A phenylalanine on a loop of the target sits at the heart of this binding site, with two of the binder's helices gathered around its ring. The target is a bacterial protein containing a HicB-like antitoxin domain, and the binder is a helical miniprotein of 81 residues.

Target sequence: MKYSVVLHKDPQSDYSVTVPDLPGCFSAGSTIEEALSMAKEAIECHIEGMFLDGELIPKLFPFEEHQANPKYSDGIWGIVEIDISQLSSKSKRVNITLPEYLLNTVDNYAKKHGETRSGLLAHAVTEYISSHQ

Starting binder: MSKEKSSLELYEEYLEIRKKKKEEEIYKSVEKILEEYLAAQGISVEGLPEKLKQMYMRIASEDFAKIFLKGMKEYRKEKRR

Predicted starting complex, target first:
Amino acid sequence: MKYSVVLHKDPQSDYSVTVPDLPGCFSAGSTIEEALSMAKEAIECHIEGMFLDGELIPKLFPFEEHQANPKYSDGIWGIVEIDISQLSSKSKRVNITLPEYLLNTVDNYAKKHGETRSGLLAHAVTEYISSHQ
Amino acid sequence: MSKEKSSLELYEEYLEIRKKKKEEEIYKSVEKILEEYLAAQGISVEGLPEKLKQMYMRIASEDFAKIFLKGMKEYRKEKRR
């Protein structure tokens, strides 16, 4: 999942990071690199906390929509990618049955994009559920 | 004597807001938490020009980033119990 982030640096302060799609998710760092690294950790912790509480992941809005919001003016924009399948929660092995053509489509797409079948399914299901709350 | 809320208390306050106001005014509720945090530090943002207010809110969020991460980790420990 790809999260828009915006960094601001005020006089005599660190870089502050805001994650527009995750209200209450903040990070900071003395350099841009540190601030982005801390943002990745903060986002991962935030999402994992939602999983532990049984909450749905919030819908992601387009980067350009956030960029147009005057609340974030004069910021430095970035994107932080989170791999939901790599969060610290344990994976369970399950058996499922899918139509053969669908499974072939999933496997071909996953291979083309450097993903596993399980990783693609986890990502796609998470995005679908977050969009259809 | 300190009047500051602990990291766990602040995180639990945020969780209560998130559970109560899903999909609504979570952004406004987070702003209130930050404003209250600033007030506890002796800084009022009421009546300030919007640009100056946003500067103070960002400064508060830098402190909050550390507090929130700590509070969440403590919450996970207590919930496991």

All structures and binding effects here are computed, not measured. Each mutation is made on the working design, the best binder so far.

## Design 1: Lys19Arg

Lys19, on the binder's first helix, only grazes the target's Glu55. The Lys19Arg variant is thought to leave the binder about as able to bind as before. Arginine forms a salt bridge with the target's Asp53, but the binder's Lys79 loses its own, so the two changes may cancel. Lysine stays.

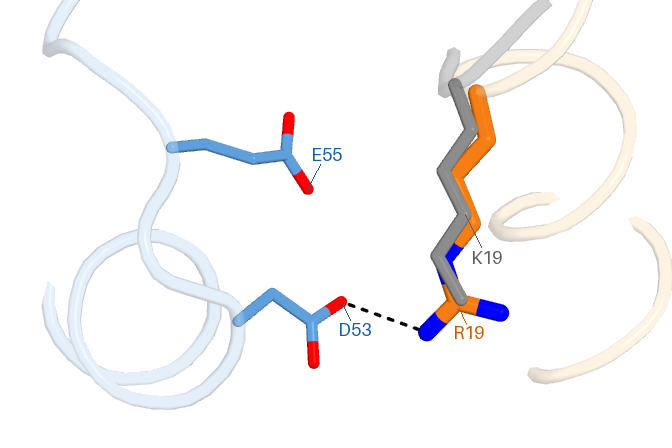
Lys19Arg near Asp53 and Glu55, with the old side chain in gray, the new one in orange and target residues in blue. The close-ups each come from a single predicted structure, whose polar contacts are dashed; only those that persist from model to model count as bonds in the text.

## Design 2: Tyr14Asn

On the same helix, Tyr14 rests against the target's Pro23, Gly24 and His46, hydrogen bonding to His46 and the Pro23 backbone. Incorporating Tyr14Asn is predicted to reduce affinity. The variant cannot be placed reliably on the target, but asparagine is probably too short to replace the ring and its hydroxyl. Tyrosine remains.

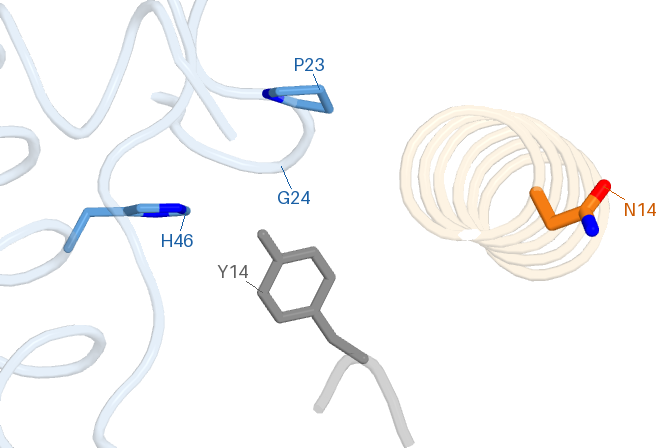
Tyr14Asn laid onto the earlier pose, beside the target's Pro23, Gly24 and His46.

## Design 3: Arg76Leu

Arg76, on the binder's third helix, lies against the target's Leu52 and forms a salt bridge with its Glu48. Computed affinity following Arg76Leu turns out higher. Leucine still touches Glu48 and now meets Cys45, suggesting that compact nonpolar packing suits this target helix better than a flexible charge. Arg76Leu joins the working design.

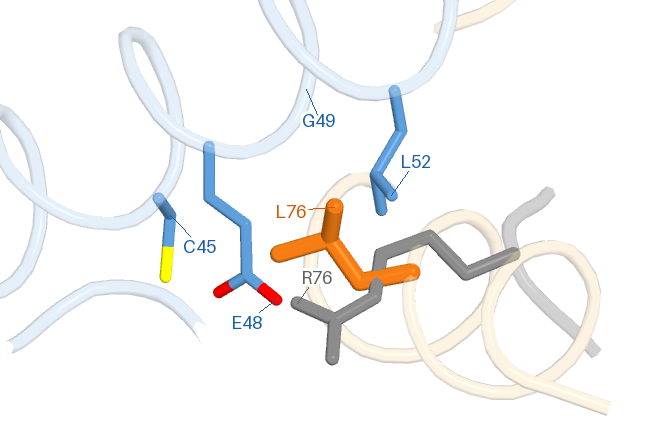
Arg76Leu with the target's Cys45, Glu48, Gly49 and Leu52.

## Design 4: Glu62Asp

Glu62, also on the third helix, touches the target's Ser16, Ala28 and similarly charged Asp14. Under Glu62Asp, interaction with the target is expected to be strongly disfavoured. Aspartate hydrogen bonds to Ser16 and the Asp14 backbone, while the binder loses some packing at the target's Pro23 and Gly24. The shorter acid may hold its charge where water reaches it less easily. The mutation is dropped.

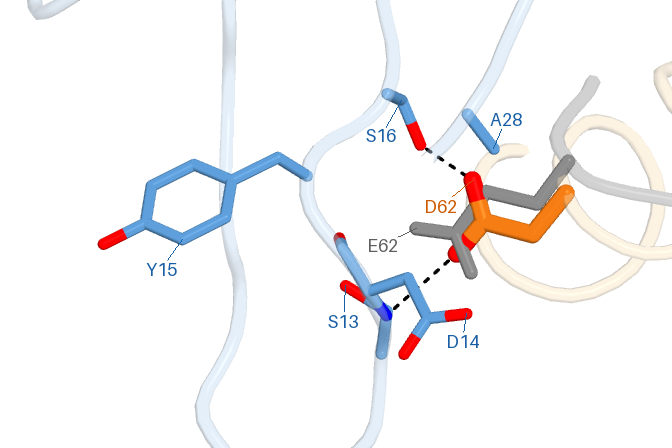
Glu62Asp with the target's Asp14, Ser16 and Ala28.

## Design 5: Glu62Ala

The same glutamate, beside the target's Asp14, now becomes alanine. From what the model says, Glu62Ala likely enhances binding. Alanine touches the target's Ser16, and the binder's Ile59 settles against the target's Asp10 and Ser13. Removing the acid, rather than shortening it, plausibly relieves repulsion and lets the helix sit snugly. Glu62Ala is carried forward.

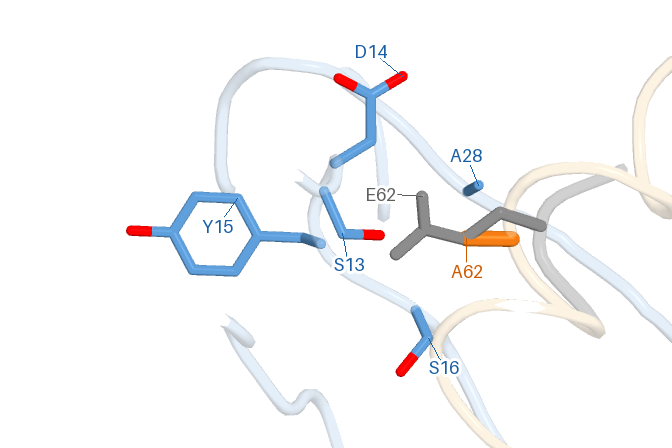
Glu62Ala with the target's Ser13, Asp14, Ser16 and Ala28.

## Design 6: Met72Tyr

The third helix's Met72 nestles against the target's Cys45 and His46. The Met72Tyr variant is predicted to leave the binder far less able to bind. Tyrosine keeps both contacts, reaches Gly49 and hydrogen bonds to the target backbone there and at Cys45. These contacts do not explain the drop, though a rigid ring may fit less comfortably than flexible methionine, which stays.

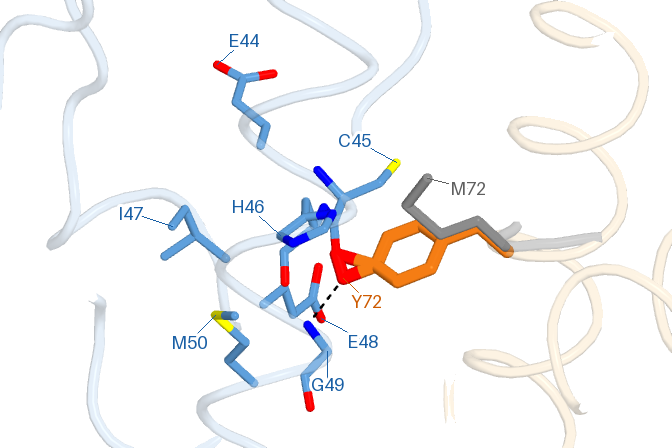
Met72Tyr with the target's Cys45, His46 and Gly49.

## Design 7: Arg80Glu

Near the binder's C-terminus, Arg80 makes a salt bridge with the target's Glu48. Incorporating Arg80Glu is expected to reduce affinity. Two negative charges now sit close together, presumably turning attraction into repulsion. The working design keeps arginine.

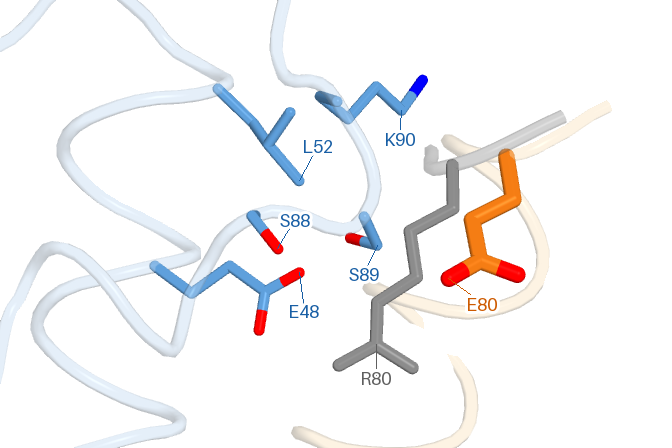
Arg80Glu with the target's Glu48, Leu52 and Lys90.

## Design 8: Ala65Glu

Midway along the third helix, Ala65 tucks against the target's Phe26, the central phenylalanine, and Ser27. Modelled affinity following Ala65Glu turns out much lower. No dependable bound structure emerges, but there is probably too little room here for a long side chain, let alone a charged one. Alanine stays.

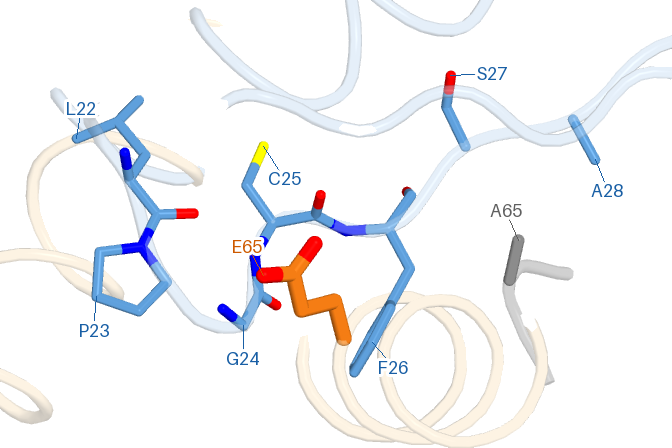
Ala65Glu laid onto the earlier pose, beside the target's Phe26, Ser27 and Ala28.

## Design 9: Lys79Trp

Lys79, late in the third helix, touches the target's Leu52 and pairs with its Asp53. Under Lys79Trp, the interaction is predicted to be disfavoured. Tryptophan contacts both residues and hydrogen bonds to Asp53, but a neutral ring apparently cannot make up for the lost salt bridge. The mutation is set aside.

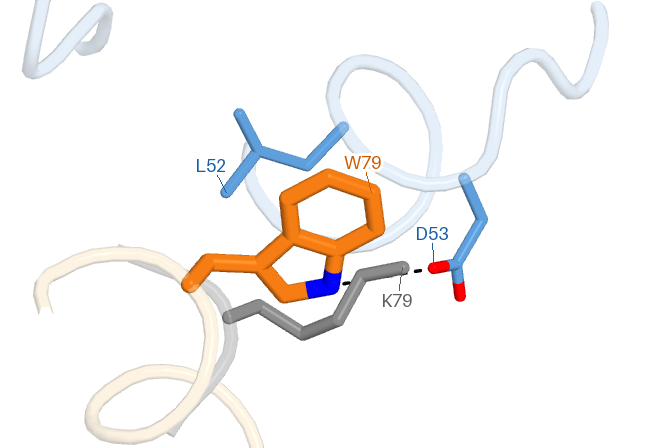
Lys79Trp with the target's Leu52 and Asp53.

## Design 10: Leu34Met

From the binder's second helix, Leu34 leans on the target's Phe26. According to the model, Leu34Met likely diminishes binding. Methionine still reaches the ring, but the binder's Ile59, Ser61 and Ala62 lose contacts, so branched leucine may be better at seating the neighbouring helix. Leucine is retained.

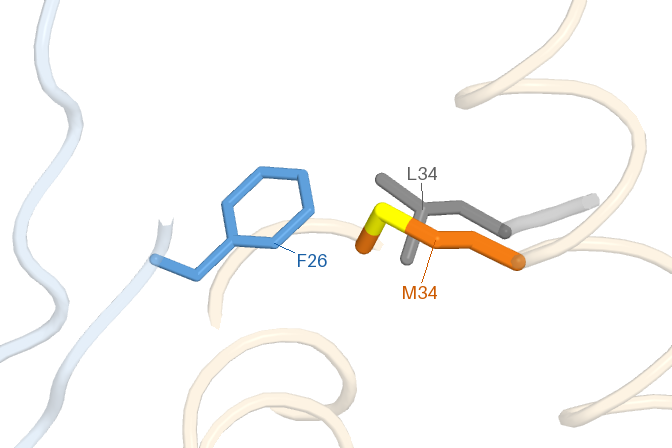
Leu34Met with the target's Phe26.

## Design 11: Leu15Tyr

Leu15, on the first helix, just brushes the target's Asp53. The Leu15Tyr variant is expected to leave the binder less able to bind. Tyrosine hydrogen bonds to Asp53, and the binder's Arg18 gains a salt bridge there, but its Lys19 loses hold of the target's Asp53 and Glu55. That may be a poor trade, and leucine stays.

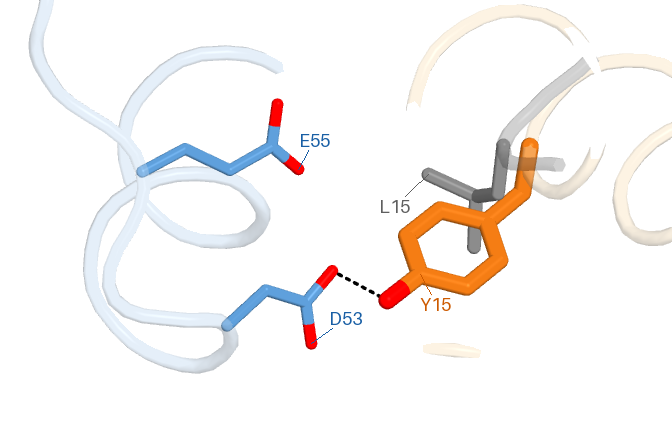
Leu15Tyr with the target's Asp53 and Glu55.

## Design 12: Arg58Ser

Arg58, on the third helix, lies along the target's His8 and forms a salt bridge with its Asp10. Incorporating Arg58Ser is predicted to reduce affinity sharply. Serine hydrogen bonds to Asp10 but misses His8, and the binder's second helix loses contacts too. Both the reach and the charge of arginine probably matter, and it remains.

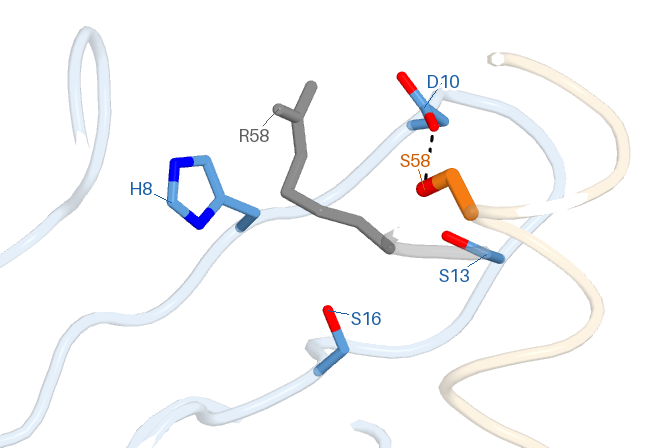
Arg58Ser with the target's His8 and Asp10.

## Design 13: Ile26Pro

The binder's Ile26, on the second helix, touches the target's Pro23. Computed affinity following Ile26Pro turns out essentially unchanged. Proline preserves the contact, and although it often disrupts helices, it may be tolerated this near the start of one. The working design keeps isoleucine.

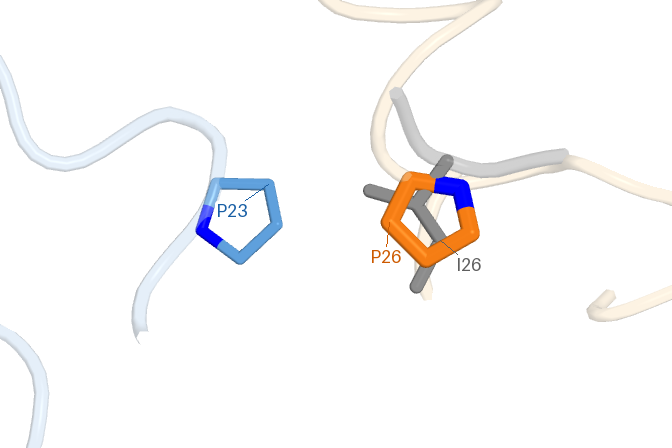
Ile26Pro with the target's Pro23.

## Design 14: Met55Lys

Early in the third helix, Met55 rests on the target's Asp10. Under Met55Lys, the modelled interaction is disfavoured. Lysine touches Asp10 without forming a salt bridge, and the binder's Ile59 slips off the target's Ser13. The extra charge may have little to offer with the binder's Arg58 already nearby. Methionine stays.

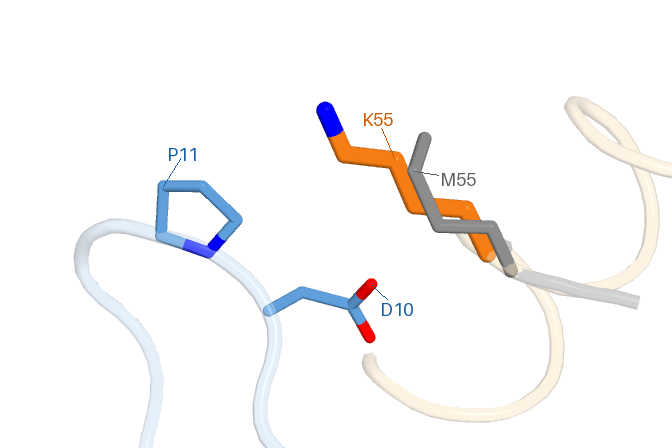
Met55Lys with the target's Asp10 and Pro11.

## Design 15: Ala65Val

The binder's Ala65, against the target's Phe26 and Ser27, now gains two methyl groups. From what the model says, Ala65Val likely diminishes binding greatly. Valine also reaches the target's Ala28, but the binder's Val30, Leu34 and Met55 lose contacts. Taken with the glutamate result, this suggests that bulk here wedges the proteins apart. Alanine is kept.

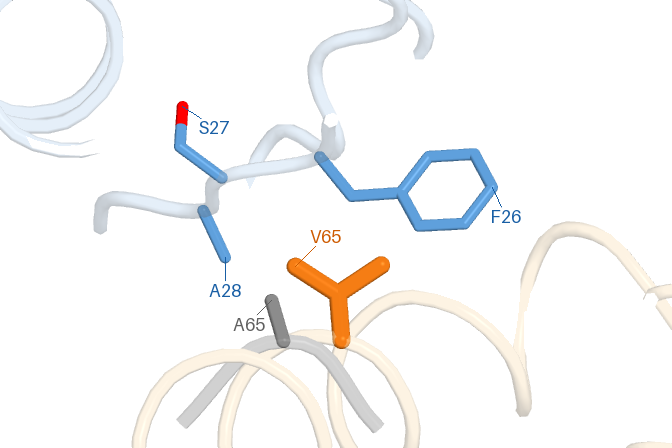
Ala65Val with the target's Phe26, Ser27 and Ala28.

## Design 16: Leu76Lys

The binder's Leu76 sits against the target's Cys45 and Glu48. The Leu76Lys variant is predicted to leave the binder much less able to bind. Lysine keeps those contacts, touches Leu52 and restores a salt bridge to Glu48, while some packing elsewhere is lost. As with arginine, pulling a charge away from water may cost more than the pairing repays. Leucine remains.

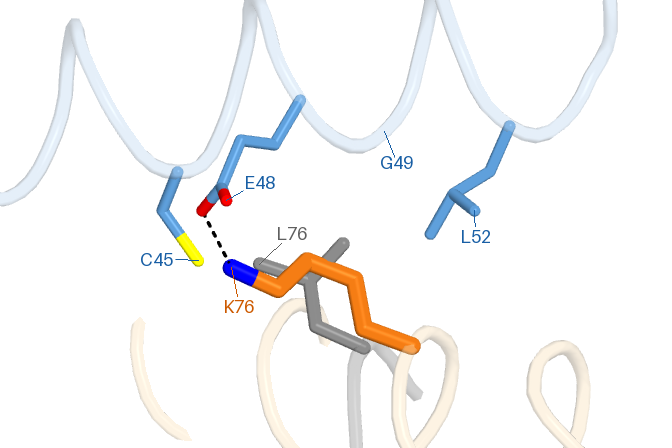
Leu76Lys with the target's Cys45, Glu48 and Leu52.

## Design 17: Tyr27Trp

On the second helix, Tyr27 lies against the target's Pro23 and hydrogen bonds to the backbone of its Pro20. Predicted affinity following Tyr27Trp turns out higher. Tryptophan gives up the hydrogen bond but covers both prolines, whose rings probably suit its broader aromatic face. Tyr27Trp joins the working design.

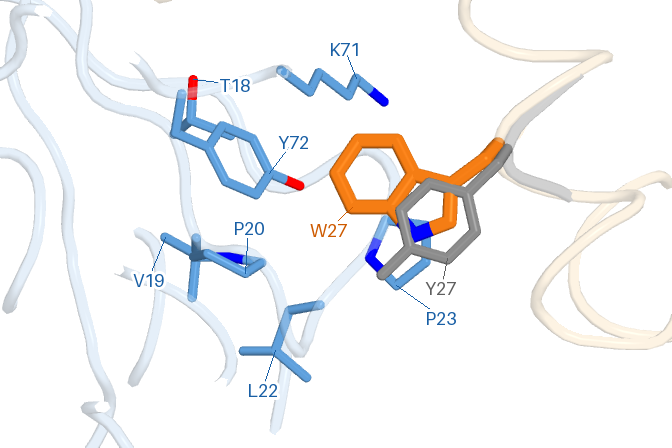
Tyr27Trp with the target's Pro20 and Pro23.

## What this target wants

The best design overall combines Tyr27Trp, Glu62Ala and Arg76Leu. It is predicted to bind far better than the starting binder, with a confidently modelled interface.

Final binder: MSKEKSSLELYEEYLEIRKKKKEEEIWKSVEKILEEYLAAQGISVEGLPEKLKQMYMRIASADFAKIFLKGMKEYLKEKRR

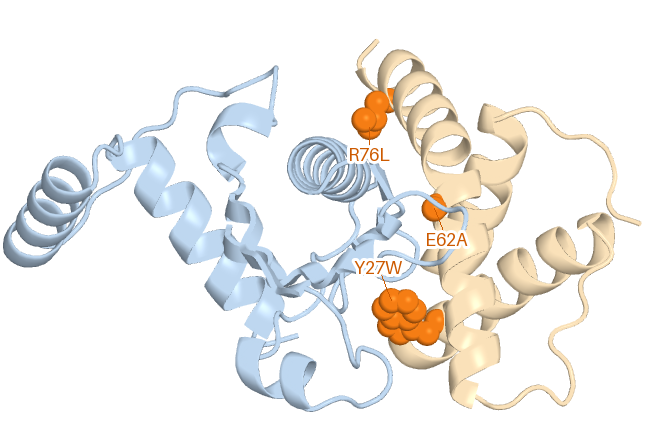
The final complex, with the target in pale blue, the binder in pale orange and the side chains changed by Tyr27Trp, Glu62Ala and Arg76Leu as orange spheres.

The predictions favour a closely fitted, mostly nonpolar centre. Aromatic rings at binder positions 14 and 27 cover the loop around the target's Pro23, while the binder's Val30, Leu34 and Phe68 surround the target's Phe26. Alanine is the preferred residue among those tried at binder positions 62 and 65. Against the target's Cys45 helix, flexible methionine suits position 72 and leucine suits 76.

Around that centre, the predictions favour positive charges at binder positions 58, 79 and 80, paired with the target's Asp10, Asp53 and Glu48 respectively. They argue against an acid at 62 or 80, added bulk at 65, tyrosine at 72 and a positive charge at 55 or 76. Against this target, a new hydrogen bond or salt bridge is not enough to raise predicted affinity, so weigh each one against the packing and charge pairs it displaces.